Designing a minibinder against adenosylhomocysteine nucleosidase

The starting design is a 76-residue minibinder that rests its strands and loops against adenosylhomocysteine nucleosidase from Bacillota. The target sequence may cover just one domain of the enzyme.

Target: MNKTVKVGVVIADEQEYVPVRELAKRAGGFAAELYGDELTIIQTEKNGKTIEIYFVLCGIGKVNAAGATAFLIAHGVTHVISSGLSGGISGIARNGVTIGSKYIEHDFDLTPLGLEPAQKPQKNYIYHADEGLADIFKETCPGALTGVMVSGDCFVCEAERKKMLEETFSAMSCDMESAAVASVCFKAGVPFVAVRRISDYASEGAVESYREMNDKAEPNLIEIVMEGIGRI

Starting design: MPFPIVVGNTILLARSDLTENPDGSYSADARLANADPDDPAAWQPVTVTGLKGRQLTPEGDRDVTSSDGARVEVRR

Folding the sequences together gives this model.
């Protein structure tokens, strides 16, 4: 009795999504639109298991990513992956693939009410990767580094901000979506991991470095994601 | 390969050929995306009006577009 696996893949940026469209053309996938978000559906089979993959182009930022994640979960995805480009904070090089172990919304701030940085009133505000998914992606990409991903609705490109994120959260990388996706998955009890590539160093020059990588729309991150999905 | 049909905020996945009806609706054997595909009861005959998705190919996208909203009748 093989169980169908339903994987949601949340991708924020148009150029990060180009390789998804190209893959789907060759795999015979289908495109649709819901809530204005582009949805791409691919079905494949691995080891006697049917895998339905729901890619969404959600738009940049925490609100867009969280909404798309809730939509995918409501339609029955059993696993969620966040993928895209990130800024490197500590211990990681440009072009490196990263796997999130913990996820923190660095721009959530109730410190005036006596809470710690990023702390929310609910009990859990530091979200964790699903260990099984994280292990799959470590095996899929042995060179990938694992660490803390912080997310906020800003592009981090100043050394002072970068230093604060490293010191406050022990951040490996920063992005604008991963912790929002993690938060929704935590509430829903759905296994989650983020697998991202470092485009810049989140300091001076970060915008130019990000644009250089993003303009190329290289497919190999989505290929890593697809290979890892096949091992679920 | 199940074919997606989006009706309002609902994703259906068809496992049969789509039959285009004289009124422009489509009939198929389909399930809700959130249903268990291994449950035989999840698959039911449906007739839907409205938008279905487009197929991606290396030669270009094939669009099938409906101008109308959809009314879904789902039977168990």
């Amino acid at each position: 009795m093989n169980k169908t696996v339903k994987v949601g893949v949340v991708i924020a940026d148009e150029q990060e999504y180009v390789p998804v469209r190209e893959l789907a053309k060759r795999a015979g996938g289908f495109a649709a639109e819901l809530y204005g978000d582009e949805l791409t559906i691919i079905q494949t089979e691995k080891n006697g298991k049917t895998i339905e993959i729901y890619f969404v182009l959600c738009g940049i930022g925490k609100v867009n990513a969280a909404g798309a994640t809730a939509f995918l979960i409501a339609h029955g995805v059993t696993h969620v992956i966040s993928s895209g480009l990130s800024g490197g904070i500590s211990g990681i090089a440009r072009n490196g693939v990263t796997i999130g172990s913990k996820y923190i919304e660095h721009d959530f701030d109730l410190t005036p009410l006596g809470l710690e940085p990023a702390q929310k009133p609910q009990k859990n505000y530091i979200y964790h990767a699903d260990e099984g998914l994280a292990d799959i992606f470590k095996e899929t990409c042995p060179g990938a580094l694992t660490g803390v991903m912080v997310s906020g609705d800003c592009f981090v490109c100043e050394a002072e901000r970068k230093k604060m994120l490293e010191e406050t959260f022990s951040a490996m990388s920063c992005d604008m979506e991963s912790a929002a996706v993690a938060s929704v998955c935590f509430k829903a009890g759905v296994p989650f991991v983020a697998v991202r590539r470092i485009s810049d160093y989140a300091s001076e020059g970060a915008v130019e470095s990000y644009r250089e990588m993003n303009d190329k729309a290289e497919p190999n991150l989505i290929e890593i994601v697809m290979e890892g999905i096949g091992r679920i | 390969m199940p074919f997606p049909i989006v009706v309002g905020n609902t994703i259906l996945l068809a496992r049969s050929d789509l039959t285009e009806n004289p009124d422009g609706s489509y009939s198929a054997d389909a399930r809700l995306a959130n249903a268990d595909p291994d449950d035989p009861a999840a698959w039911q005959p449906v007739t839907v009006t409205g938008l279905k998705g487009r197929q991606l190919t290396p030669e270009g996208d094939r669009d099938v577009t409906s101008s109308d909203g959809a009314r879904v009748e789902v039977r168990r």

Binder strand 6 pairs with the target backbone at Gly29 and Ala31, while strand 1 lies over target Phe30 and Ile41. Binder Ile11, on strand 2, sits among target Leu34, Leu39, Phe71 and His75, and binder loops reach target Lys6, Tyr35 and His75.

All structures and effects here are computed, and none has been confirmed by experiment. Each mutant is built from and compared with the reference, meaning the best design so far.

1. Met1 to Gln is predicted to destabilize the complex. In the reference, this methionine at the binder's N-terminus lies against target Phe30. Glutamine is similar in length but ends in a polar amide, which may suit an aromatic surface less well. The mutant cannot be placed reliably on the target, so its contacts are unknown.

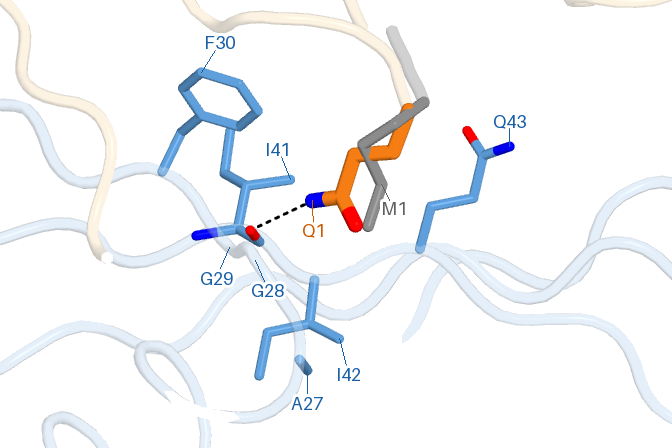
Binder Met1 to Gln near target Phe30, Ile41 and Gln43, with the old side chain gray, the new one orange and target residues blue. These views use one predicted model apiece and draw its polar contacts as dashes; the discussion ignores those that don't recur across predictions.

2. Changing Leu56 to Ser gives what is expected to be a weaker binder. This strand 6 leucine touches target Ala24, Lys25, Gly29, Phe30 and Ala31, and its backbone hydrogen-bonds to that of Gly29. The mutant's position is uncertain. Serine could still make the backbone bond, so the likelier cost is the loss of nonpolar bulk.

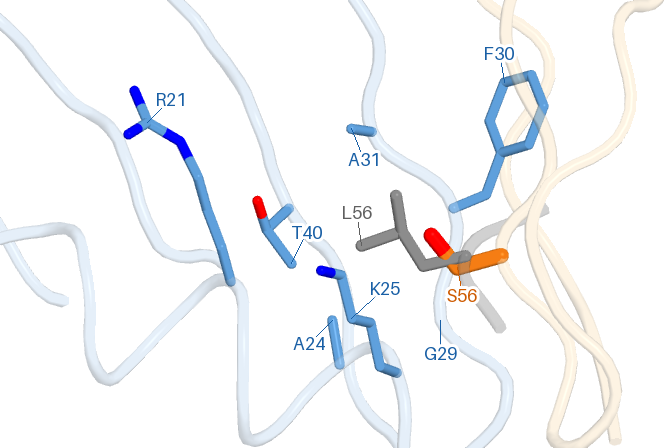
Binder Leu56 to Ser, with target Ala24, Lys25, Gly29, Phe30 and Ala31.

3. Asn9 to Met is predicted to destabilize the complex greatly. The loop asparagine rests on target Tyr35 and hydrogen-bonds to it, while its backbone bonds to target His75. No dependable pose emerges for the mutant, but methionine lacks the amide, which suggests that this position needs polar bonding as well as packing.

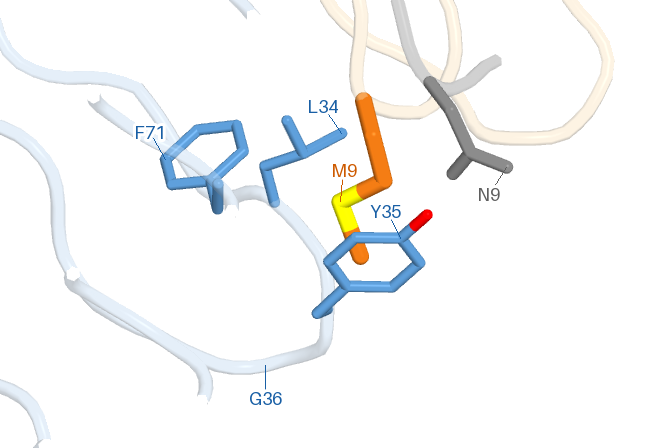
Binder Asn9 to Met, overlaid on the reference pose beside target Leu34, Tyr35 and Phe71.

4. With Pro4 to Tyr, the mutant is expected to be a weaker binder. The compact ring of this strand 1 proline sits against target Phe30 and Ile41. Tyrosine is much larger and leaves the backbone freer, and either change could spoil the fit. The prediction does not settle on an arrangement that would tell them apart.

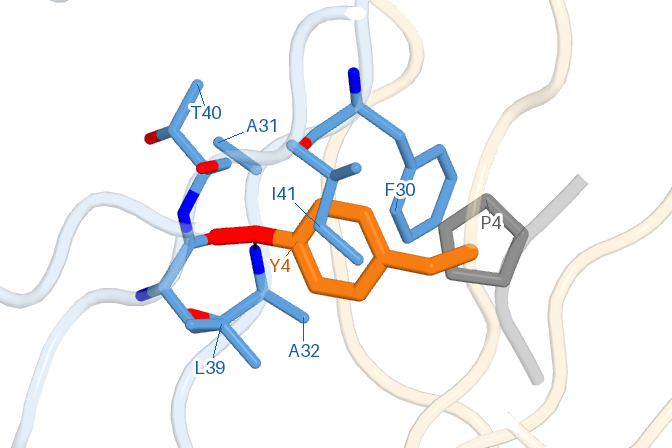
Binder Pro4 to Tyr, with target Phe30, Ala31 and Ile41.

5. Pro58 to Gln is predicted to destabilize the complex. The proline lies in the loop after strand 6 and leans on target Lys25. Glutamine may loosen that loop, though the mutant's placement is too doubtful to show this.

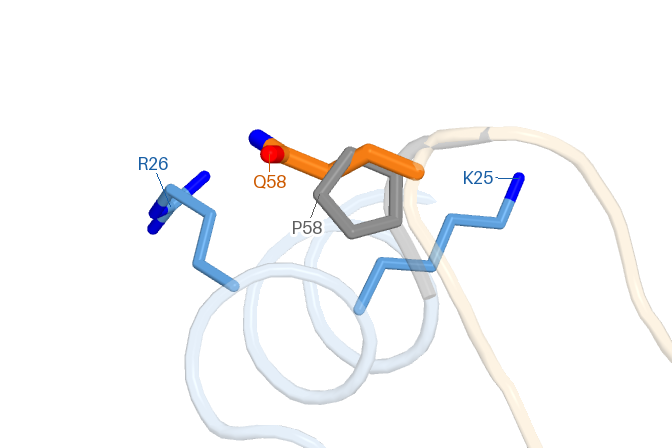
Binder Pro58 to Gln beside target Lys25 and Arg26.

6. Ala33 to Arg yields a mutant that is expected to be a much weaker binder. The backbone of this loop alanine hydrogen-bonds to target Lys6. Arginine would put a long, positive side chain near that lysine, so crowding and repulsion are both plausible. Without a trustworthy pose, both remain inferences.

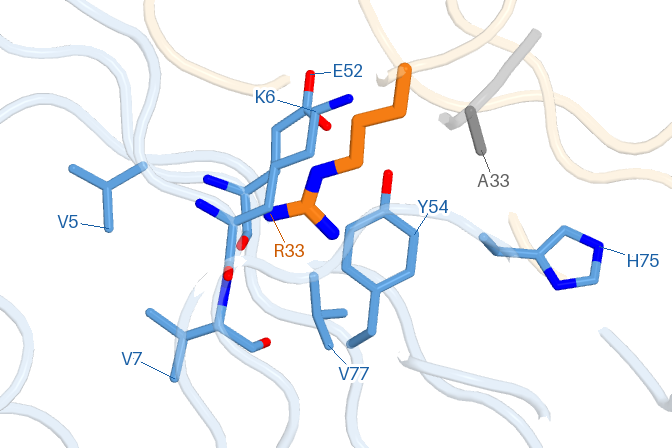
Binder Ala33 to Arg, superimposed on the reference pose near target Lys6, Glu52, Tyr54 and His75.

7. Thr57 to His is predicted to destabilize the complex. The threonine, on strand 6, only grazes target Lys25, and the mutant has no well-defined position, so the contacts do not explain the result. The starting design is still the reference.

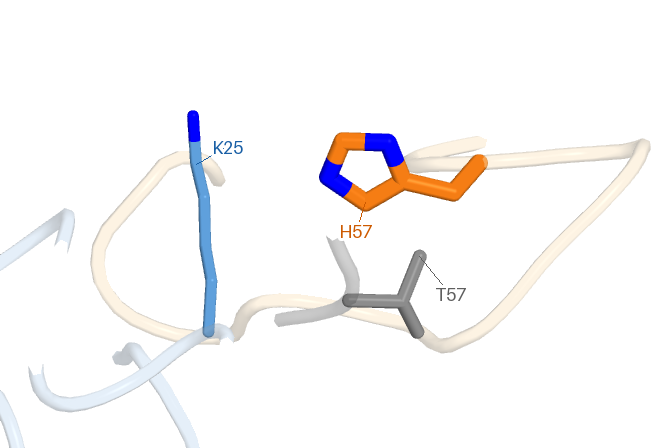
Binder Thr57 to His, laid over the reference pose next to target Lys25.

8. The Leu13 to His mutant is expected to be a much stronger binder. From strand 2, leucine hardly reaches target Ile41, Glu52 and Tyr54. Histidine presses against Glu52 and hydrogen-bonds to Tyr54, so a flat ring with polar nitrogens appears to suit this partly polar patch. Elsewhere, binder Pro2 gains a backbone bond to target Gln43, binder Asn9 bonds to the backbone of target Tyr35, and binder Val6 replaces Phe3 against target Phe30. This mutant becomes the reference.

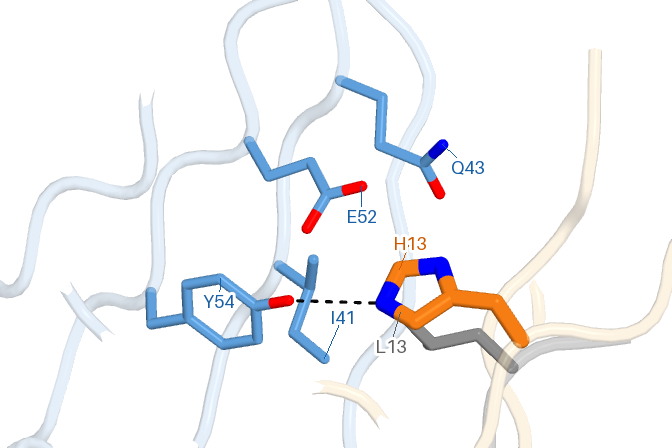
Binder Leu13 to His, with target Ile41, Gln43, Glu52 and Tyr54.

9. Arg31 to Tyr is predicted to destabilize the complex severely. The strand 4 arginine forms a salt bridge with target Glu52, although it also lies near the like charge of target Lys6. Tyrosine removes both charge interactions, and the mutant cannot be positioned with confidence. The salt bridge probably outweighs the repulsion.

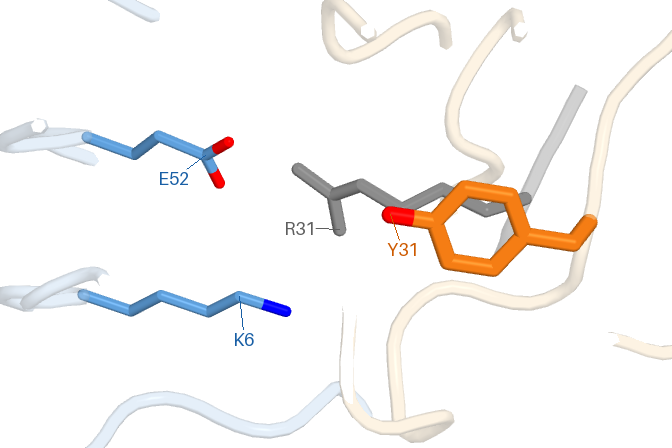
Binder Arg31 to Tyr near target Lys6 and Glu52.

10. His13 to Ser produces what is expected to be a weaker binder. The packing on target Glu52 and the bond to target Tyr54 both disappear, as serine makes no lasting contact. Binder Ala33 also comes away from Tyr54. Polarity alone seems insufficient when the side chain is too short to reach.

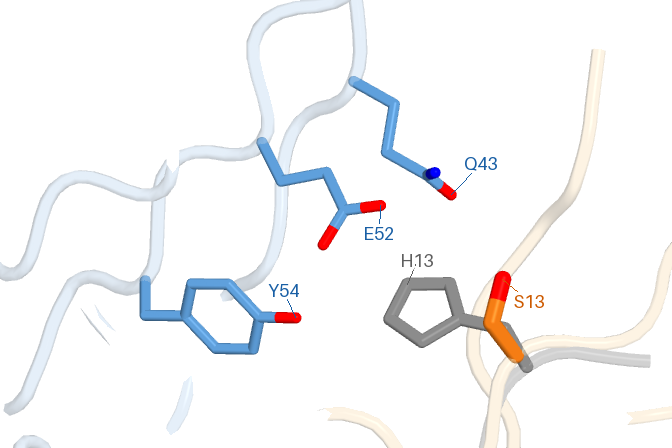
Binder His13 to Ser, with target Gln43, Glu52 and Tyr54.

11. His13 to Trp is predicted to stabilize the complex greatly. Tryptophan keeps the contact with target Glu52 and the hydrogen bond to target Tyr54, and also covers target Ile41 and Gln43. Its indole offers a broader surface while retaining a ring NH, which probably explains the gain. Binder Ala33 leaves Tyr54 here too, so that contact seems dispensable. The Trp13 mutant is the new reference.

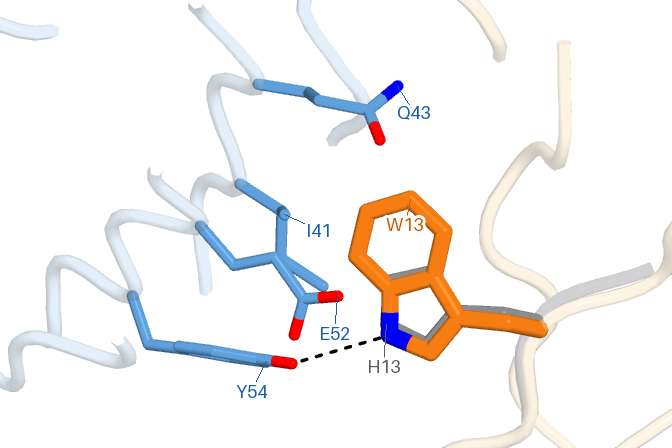
Binder His13 to Trp, with target Ile41, Gln43, Glu52 and Tyr54.

12. Gly53 to Gln is predicted to leave the stability of the complex about the same. Either residue in this loop merely skims target Phe30, Ala31 and Ala32. Binder Phe3 and Gln55 move onto Phe30 as Val6 leaves it, while hydrogen bonds from binder Ile11 to target His75 and from binder Lys52 to target Glu33 are lost. These shifts may offset one another, and the edit is not kept.

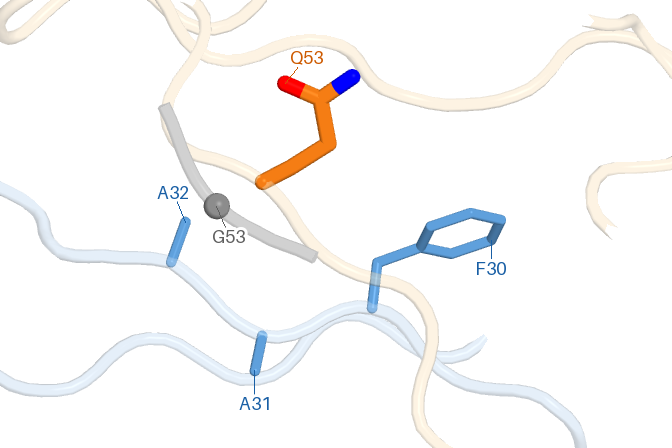
Binder Gly53 to Gln beside target Phe30, Ala31 and Ala32.

13. After Pro4 to Ser, the mutant is expected to be a far weaker binder. Serine still touches target Ile41 but loses target Phe30, which binder Ile5 and Gln55 now contact. Hydrogen bonds also vanish between binder Pro2 and target Gln43, binder Ile11 and target His75, and binder Asn34 and target Ala74. Such scattered losses suggest that proline helps set how the whole binder sits.

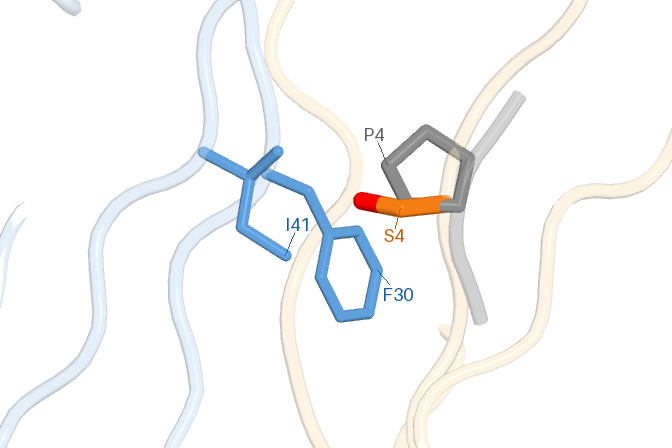
Binder Pro4 to Ser, with target Phe30 and Ile41.

14. Ile11 to Leu is predicted to destabilize the complex. In the current reference, isoleucine nestles against target Leu34, Leu39, Tyr54 and His75, with a backbone bond to His75. Leucine still meets Tyr54 and His75, but trades both target leucines for Ile41 and loses the backbone bond. Binder Lys52 also loses its bond to the backbone of target Glu33. Since these side chains are isomers, shape is the likely cause: isoleucine branches closer to the backbone.

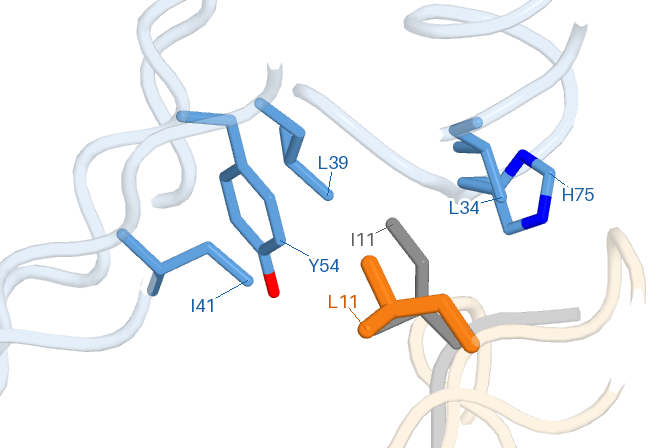
Binder Ile11 to Leu among target Leu34, Leu39, Ile41, Tyr54 and His75.

15. The Asn34 to Gly mutant is expected to bind about as well as the reference. The loop gives up its side-chain bond to the backbone of target Ala74 and its packing on target His75, but keeps the backbone pairing with His75. Glycine adds a backbone bond to target Lys6, and binder Ala33 returns to target Tyr54. The backbone seems to do most of the work here. Asn34 stays.

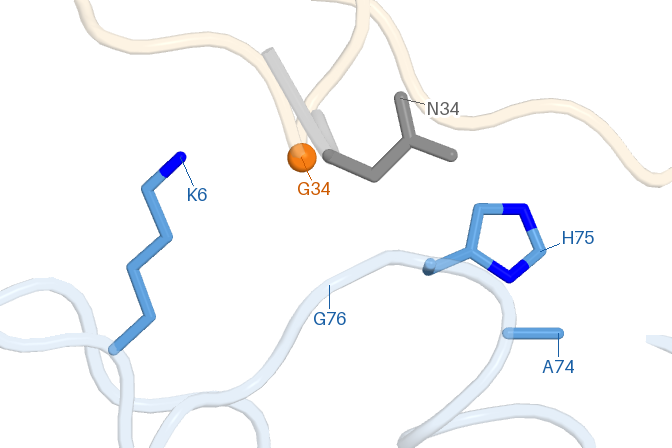
Binder Asn34 to Gly, with target Lys6, Ala74 and His75.

16. Thr10 to Leu is predicted to have little effect on the complex. Both side chains at this strand 2 position just brush target Leu34 and His75, so the added nonpolar surface apparently finds nothing to cover. The reference is unchanged.

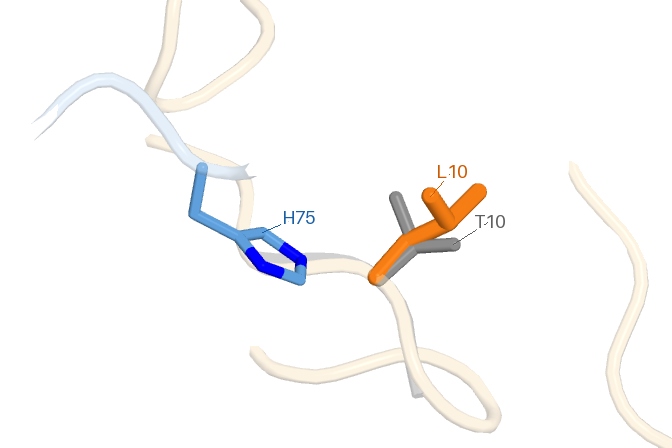
Binder Thr10 to Leu near target His75.

17. Pro4 to Tyr, now made in the Trp13 reference, is predicted to destabilize the complex greatly. Tyrosine keeps contact with target Phe30 and Ile41 and adds hydrogen bonds to the target backbone at Phe30, Ala31 and Ile41. However, binder Pro2 and Ile11 lose their backbone bonds to target Gln43 and His75, and binder Gln55 displaces Val6 on Phe30. Serine cost the same backbone bonds, which suggests that proline's shape and rigidity matter more than extra local contacts.

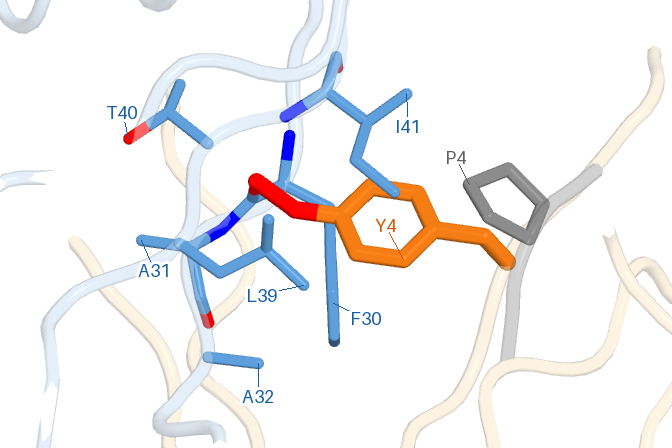
Binder Pro4 to Tyr in the Trp13 design, with target Phe30, Ala31 and Ile41.

The best design is mutant 11, which differs from the start only by Leu13 to Trp. Its interface is confidently modelled, and it is expected to be a much stronger binder than the starting design.

Final design: MPFPIVVGNTILWARSDLTENPDGSYSADARLANADPDDPAAWQPVTVTGLKGRQLTPEGDRDVTSSDGARVEVRR

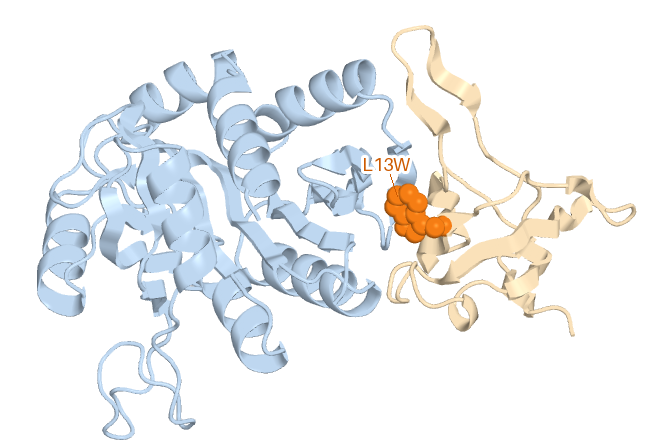
The whole final complex, with the target pale blue, the binder pale orange and Trp13, the side chain that differs from the start, as orange spheres.

For this target, the predictions favor a large aromatic side chain that can hydrogen-bond at binder position 13, covering target Ile41, Gln43 and Glu52 and bonding to Tyr54. They favor compact, rigid Pro4 against target Phe30 and Ile41, and Ile11 against target Leu34, Leu39 and His75. With less structural evidence, they also favor positive Arg31 beside target Glu52, the amide of Asn9 at target Tyr35, nonpolar Leu56 near target Ala24 and Ala31, and keeping Met1, Thr57 and Pro58.

Binder positions 10, 34 and 53 tolerate the edits tried, with no predicted gain. The predictions argue against shrinking position 13 or 56, replacing Pro4, changing the branching at position 11, removing the amide at 9 or the charge at 31, and placing a bulky positive residue at 33 next to target Lys6.